# Side-chain changes in a minibinder against a MaoC family dehydratase

The target is a MaoC family dehydratase from Bacillales.

Target sequence: MTKTITNLFKGQTARLKRTFTDKDVKLSSELTNDFSPVYDSNANIWKEYYANPIVPALLTEGLITEVISTELPGIPCVLLQKDLVFYSPVYVGDEITAELVIIDKNLERNWVTEKVTCFDQDGNEVIKGQVVVYLLSNQT

Starting binder sequence: QDLSRPLTKEEADEYFSEEMRDEVNAEVFAKLDAIAAASGDGAGPTIEEMQRAFAEVTASIRRRFLRRLAAR

Modelled complex:
């Protein structure tokens, strides 16, 4: 079934969840060449600020883009806006849910606006924000 | 001066409120309407023009919001 903007509606919601592991962090560091000690379990600098080494924000943001690409709208699209606020770090072992909700759509301009909330296994919000996505639905 | 600390959850709720979203949309629509009027050929804005409009408006509105918070 091919989705178009007319099939999307205000209040439509999608969620994906993922547990971030030490392996994920190592892969992220290798990919980005970011070996900051805030991610290193053997370093001490993070212990005055956090309970554990943190997961890079790019990994949690990747879960947001996975929801966009695979679920909501789950068709080819381009980001027009991504505006996020980070409340709390994500720790290795956390199960993070990314929830996106359609809060507006513009039929004439072929875009949708989605509210973003990411939360951990205890319900603590770690990210809040908004995305606007333009649908490449002309090729349906 | 701009706010020099992270937003609280309540401040983020205000920033992402329907009222602030309406402000962003109104300014984006105005920019895109001006682009369409200037083109003269009836073509709508390109994806790049839409991206630029959102980027400019979001930056402007975020800056104004942060100044307002810092003044409280």

All structures and binding outcomes here are computed, and none has been checked by experiment.

## Variant 1: A12M

A12M probably leaves the binder with far lower predicted affinity than the starting design, which remains the incumbent, or best design so far. Ala12, in the binder's first helix, rests against target Tyr87. With methionine there, the binder cannot be placed reliably, suggesting that the space suits only a small side chain.

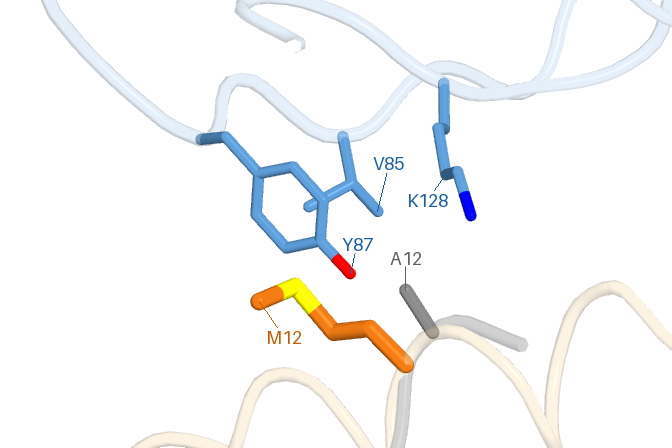
A12M near target Val85, Tyr87 and Lys128, with the old side chain gray, the new one orange and target residues blue. Throughout, dashed lines are the polar contacts of just the one model drawn; the description keeps to bonds found in a majority of the models.

## Variant 2: F16Y

With F16Y, predicted affinity is greatly diminished. Binder Phe16, in helix 1, lies across the target's strands at Asp83, Val85, Lys128, Gly129 and Gln130. Tyrosine adds only a hydroxyl, yet no convincing complex forms in the model. The site may offer that group neither room nor a hydrogen-bond partner.

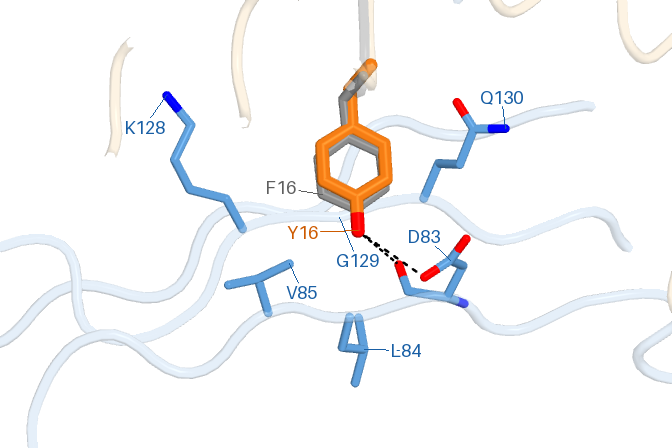
F16Y among target Asp83, Val85, Lys128, Gly129 and Gln130.

## Variant 3: M50I

M50I is likely a setback for predicted binding. Binder Met50, in helix 3, meets target Leu80, Trp111 and Tyr134, whereas the variant's placement is uncertain. Isoleucine is also hydrophobic, but it branches close to the backbone and may lack the reach and flexibility this patch requires.

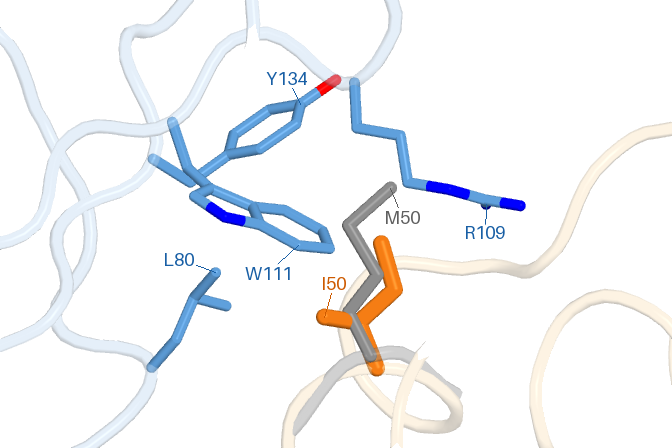
M50I beside target Leu80, Arg109, Trp111 and Tyr134.

## Variant 4: L7K and V28L

Of the incumbent and the L7K, V28L variant, neither is predicted to be the better binder. In a binder loop, Lys7 gives up the faint contact Leu7 makes with target Val85 and Tyr87, while neighboring Pro6 settles against that valine. In binder helix 2, Leu28 presses on target Trp111, which Val28 only grazes. Gains and losses may cancel, and neither change is kept.

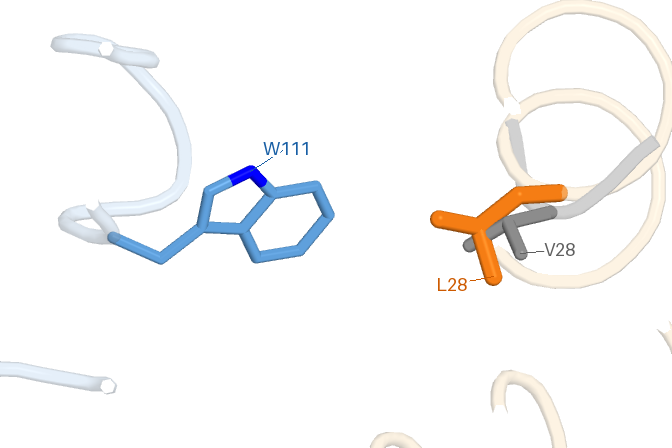
V28L beside target Trp111.

## Variant 5: I47V and F54M

Together, I47V and F54M are predicted to leave the binder holding the target much less tightly. In the incumbent's third helix, Ile47 touches target Tyr134, and Phe54 sits against target Leu80, Gln81, Trp111 and Val132. The variant has no dependable binding mode. Shortening one side chain and removing the other's ring plausibly thins the hydrophobic contact, though their effects cannot be separated.

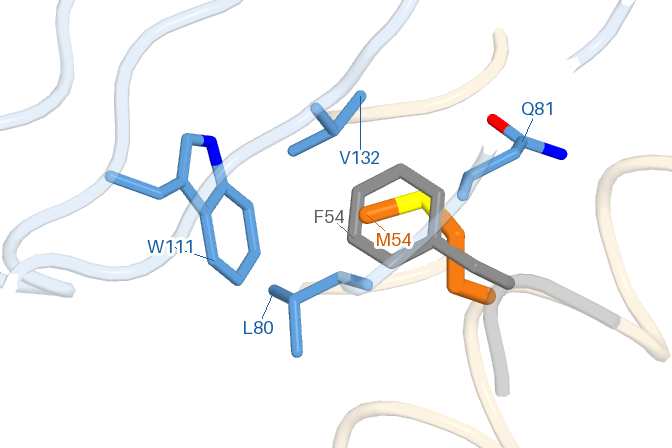
F54M among target Leu80, Gln81, Trp111 and Val132.

## Variant 6: V24L

With V24L, predicted affinity improves over the incumbent. This position in binder helix 2 only brushes target Gln81 before and after, so the contacts do not explain the gain. Leucine favors helices more than valine does and may steady the binder itself. V24L is carried forward in the new incumbent.

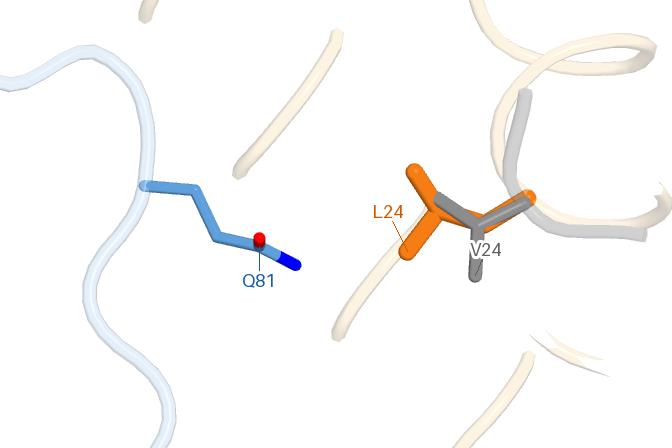
V24L near target Gln81.

## Variant 7: I47F

I47F is likely a large setback for modelled binding. Binder Phe47 keeps the contact with target Tyr134 and also reaches target Val78 and Leu80, while binder Asn25 gains a hydrogen bond to target Asp104. However, binder Phe29 parts from target Arg109, and binder Met50 from target Leu80. The ring may win its contacts by shifting the binder out of a better overall fit.

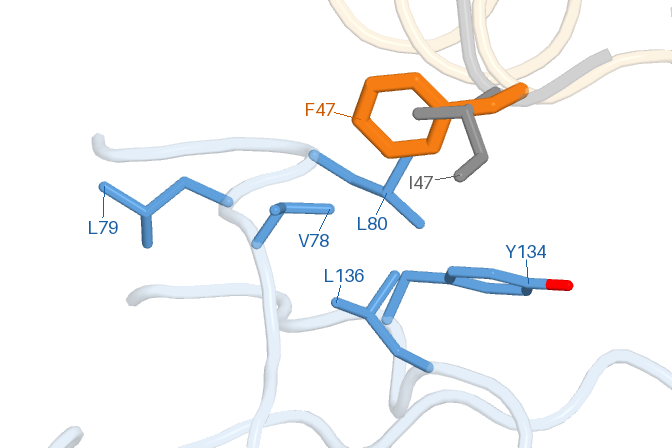
I47F near target Val78, Leu80 and Tyr134.

## Variant 8: D13W and L32Y

Between the incumbent and the D13W, L32Y variant, the better predicted binder is the incumbent, by far. Binder Asp13 forms a salt bridge with target Lys128, and binder Leu32 lies against target Arg109 and Trp111. The variant finds no trustworthy position on the target. Loss of the charge pair, added bulk at either site, or both could be responsible.

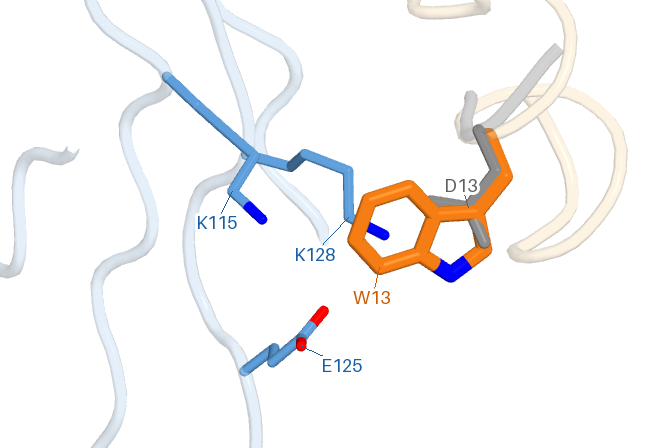
D13W near target Lys115, Glu125 and Lys128, with the variant laid onto the earlier design's pose.

## Variant 9: F16Q and L24Y

F16Q with L24Y probably leaves the modelled binding much looser, and the complex is poorly defined. Glutamine puts a polar amide where the ring of binder Phe16 covers the strands around target Val85 and Gly129. Tyrosine enlarges binder Leu24, which just reaches target Gln81. Losing the ring is a plausible cause, but this variant does not isolate it.

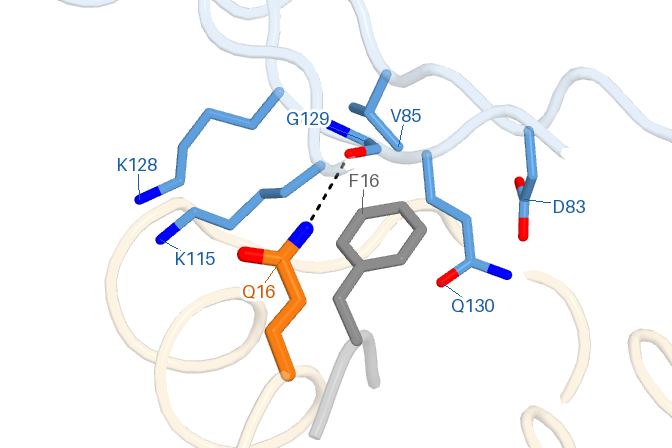
F16Q among target Asp83, Val85, Lys128, Gly129 and Gln130.

## Variant 10: Q51M and F54Y

With Q51M and F54Y, computed affinity falls far below the incumbent's, and no reliable arrangement emerges. Binder Gln51 touches target Leu80 and hydrogen-bonds to the backbone of target Leu79, a bond that methionine is poorly equipped to replace. Binder Tyr54 meanwhile would bring a hydroxyl to a largely hydrophobic patch. Either change could contribute.

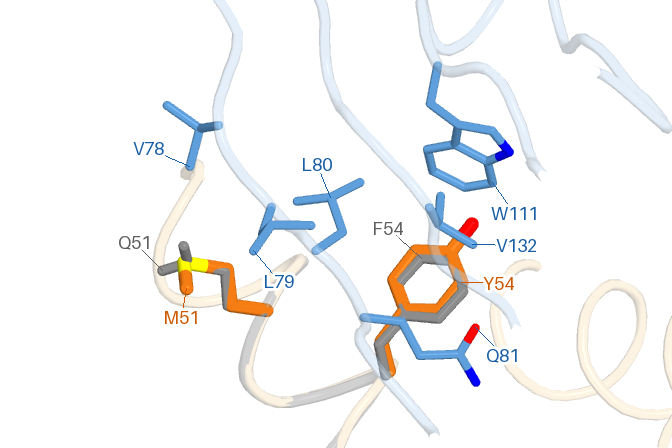
Q51M and F54Y near target Leu79, Leu80, Gln81, Trp111 and Val132, with the variant laid onto the earlier design's pose.

## Variant 11: F54Y

F54Y alone is likely a setback for predicted affinity. Binder Tyr54 meets target Leu80, Gln81, Trp111 and Val132 just as phenylalanine does, so the cost may lie in partly burying a hydroxyl. The loss is smaller than in variant 10, which suggests that Q51M does additional harm there.

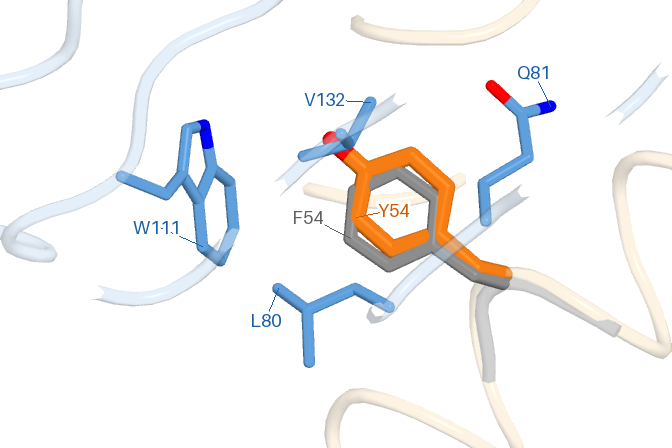
F54Y among target Leu80, Gln81, Trp111 and Val132.

## Variant 12: K9V and T58Q

Of the incumbent and the K9V, T58Q variant, the incumbent is expected to bind better. Binder Val9 retains the contact of Lys9 with target Tyr87. Binder Thr58 hydrogen-bonds to target Gln81 and touches target Asp83, while its glutamine replacement bonds to both. These contacts do not account for the decline. Valine's weaker helix preference or the cost of ordering a long glutamine may outweigh the added bond.

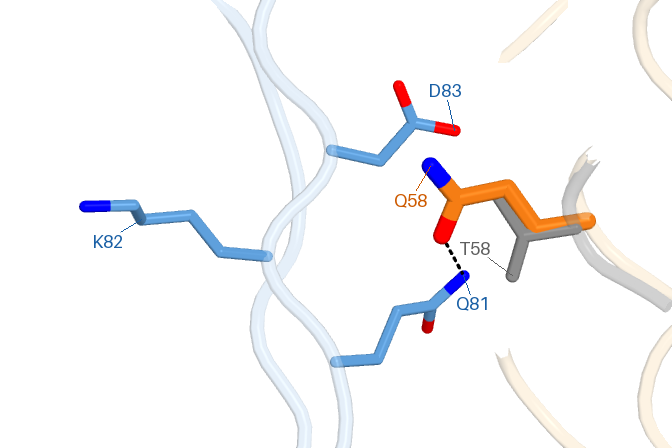
T58Q beside target Gln81, Lys82 and Asp83.

## Variant 13: Y15F

Y15F is predicted to leave the binder gripping the target far less tightly. Tyr15, in binder helix 1, both leans on target Asp83 and hydrogen-bonds to it. Phenylalanine keeps the ring and drops the hydroxyl, and the binder's position becomes uncertain. That hydrogen bond therefore appears to be an important anchor.

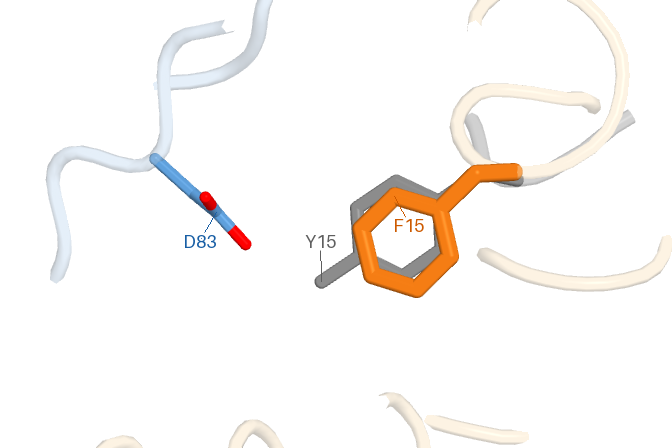
Y15F beside target Asp83.

## Variant 14: L7F and L66R

With L7F and L66R, modelled affinity rises above the incumbent's. Binder Leu7 only skims target Val85 and Tyr87, whereas its phenylalanine replacement sits against the valine. Position 66, in binder helix 3, makes no lasting target contact as leucine or arginine. The new ring contact is an appealing explanation, although an indirect effect of the arginine cannot be excluded. Both changes join V24L in the incumbent.

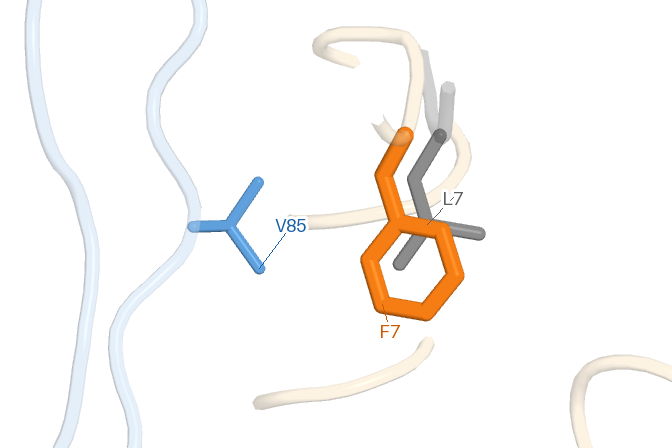
L7F beside target Val85.

## Variant 15: R21T and I47W

R21T with I47W is likely a severe setback for predicted binding, and the model cannot settle on a complex. Threonine may be too short to replace binder Arg21 against target Ile103. Tryptophan may be too large for the place of binder Ile47 beside target Tyr134, in keeping with I47F, but the blame cannot be apportioned.

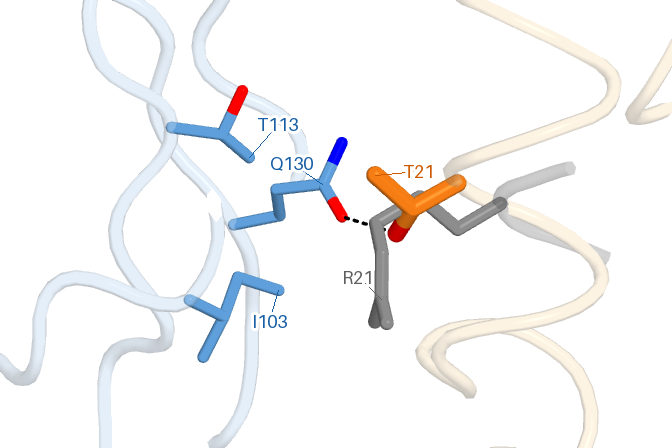
R21T near target Ile103, Thr113 and Gln130.

## Variant 16: A12L and L24Y

Between the incumbent and the A12L, L24Y variant, the prediction strongly favors the incumbent. Binder Ala12 now nestles against both Val85 and Tyr87 of the target, and binder Leu24 still grazes target Gln81. The variant has no well-defined placement. Crowding at position 12 would agree with A12M, although L24Y also appears in variant 9 and may carry its own penalty.

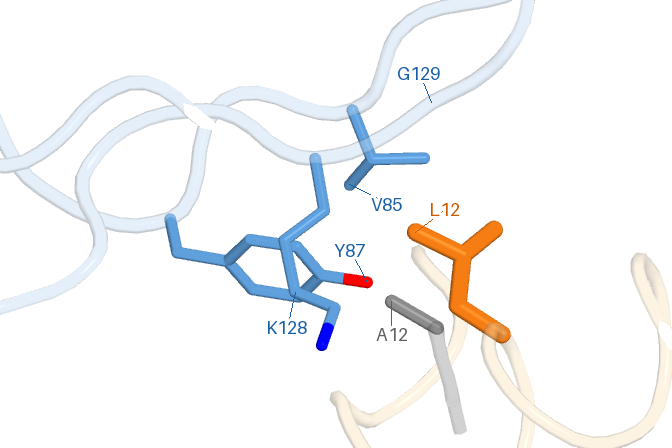
A12L among target Val85, Tyr87, Lys128 and Gly129.

## Variant 17: E27D and A53V

E27D and A53V together probably leave the binder holding the target more tightly in the model. Neither binder position, 27 in helix 2 or 53 in helix 3, touches the target consistently before or after, so direct contacts offer no explanation. The pair may adjust how the binder's helices fit together. Both changes enter the incumbent.

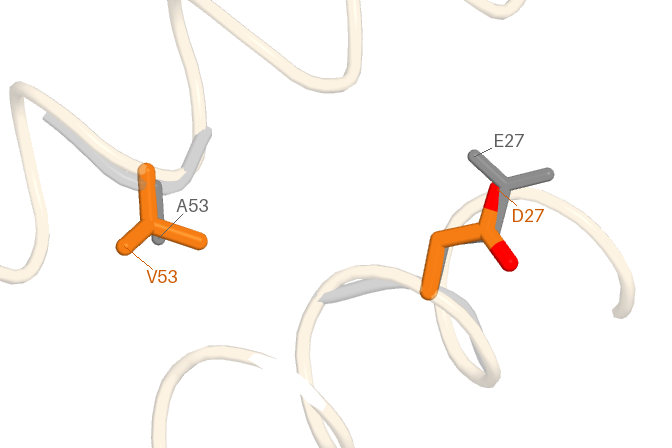
E27D and A53V on the binder, with no target residue close enough to be drawn.

## Variant 18: T8I and F16M

With T8I and F16M, predicted affinity is diminished. Binder loop residue 8 loses its slight touch on target Tyr87. Binder Met16 keeps target Asp83, Lys128 and Gly129 but no longer covers Val85 or Gln130.

Elsewhere, binder Asp13 gains a hydrogen bond to target Tyr87, binder Tyr15 meets target Val85, and binder Arg21 leaves target Ile103 for a salt bridge with target Asp83. These new contacts may not repay the loss of a broad, flat ring, though T8I could share the cost.

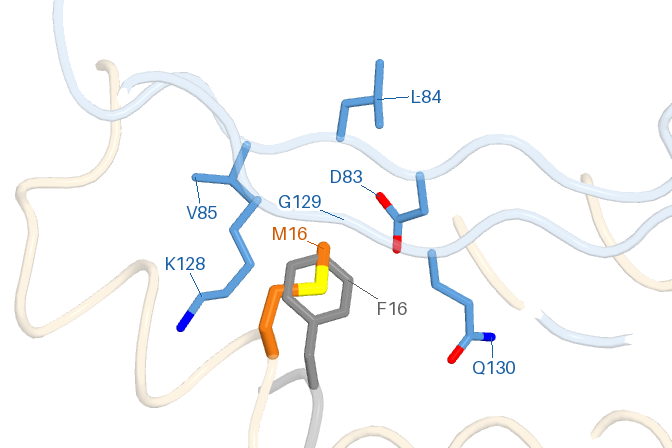
F16M among target Asp83, Val85, Lys128, Gly129 and Gln130.

## Variant 19: D22E

D22E is likely a wash for predicted binding. The change lengthens a side chain in binder helix 2 while preserving its charge, and neither form engages the target steadily. It is not kept.

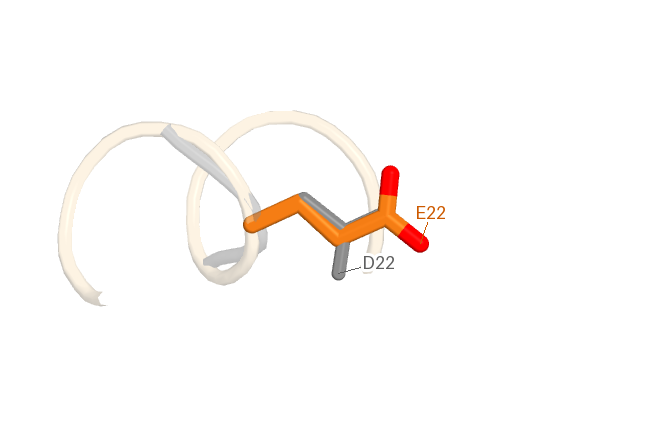
D22E on the binder, with no target residue close enough to be drawn.

## The resulting design

The best design overall is variant 17, which carries L7F, V24L, E27D, A53V and L66R. Its interface is modelled with confidence, and it is predicted to bind far better than the starting design.

Final binder sequence: QDLSRPFTKEEADEYFSEEMRDELNADVFAKLDAIAAASGDGAGPTIEEMQRVFAEVTASIRRRFRRRLAAR

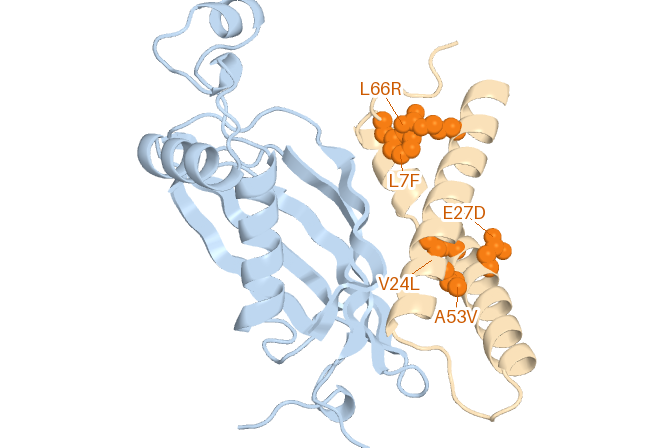
The whole final complex, with the target pale blue, the binder pale orange and side chains that differ from the start as orange spheres.

## What this target wants from a binder

The predictions favor closely fitted hydrophobic side chains on two parts of the target's strands. In binder helix 1, Phe16 covers the surface around target Val85 and Gly129, while a small Ala12 fits against target Val85 and Tyr87, with binder Phe7 and Lys9 alongside. In binder helix 3, a medium-sized Ile47, a flexible Met50 and an aromatic Phe54 cover the patch formed by target Leu80, Trp111, Val132 and Tyr134. From binder helix 2, Phe29 and Leu32 lie against target Arg109 and Trp111, and the long Arg21 reaches target Ile103.

The favored design surrounds these patches with polar partners. Target Asp83 takes a hydrogen bond from binder Tyr15 and a salt bridge from binder Arg62. Binder Gln51 bonds to the backbone of target Leu79, and binder Thr58 to target Gln81. The binder's acidic Asp13 and Asp33 pair with target Lys128 and Arg109, respectively. Of these polar binder residues, only Tyr15 is tested alone.

On the binder, the predictions argue against adding a hydroxyl to Phe16 or Phe54, removing it from Tyr15, enlarging Ala12 or Ile47, and replacing Met50 with isoleucine. Extra contacts do not by themselves signal a better design. The predictions favor preserving the central side chains and seeking gains at the rim of the interface or away from it, where all the retained changes lie.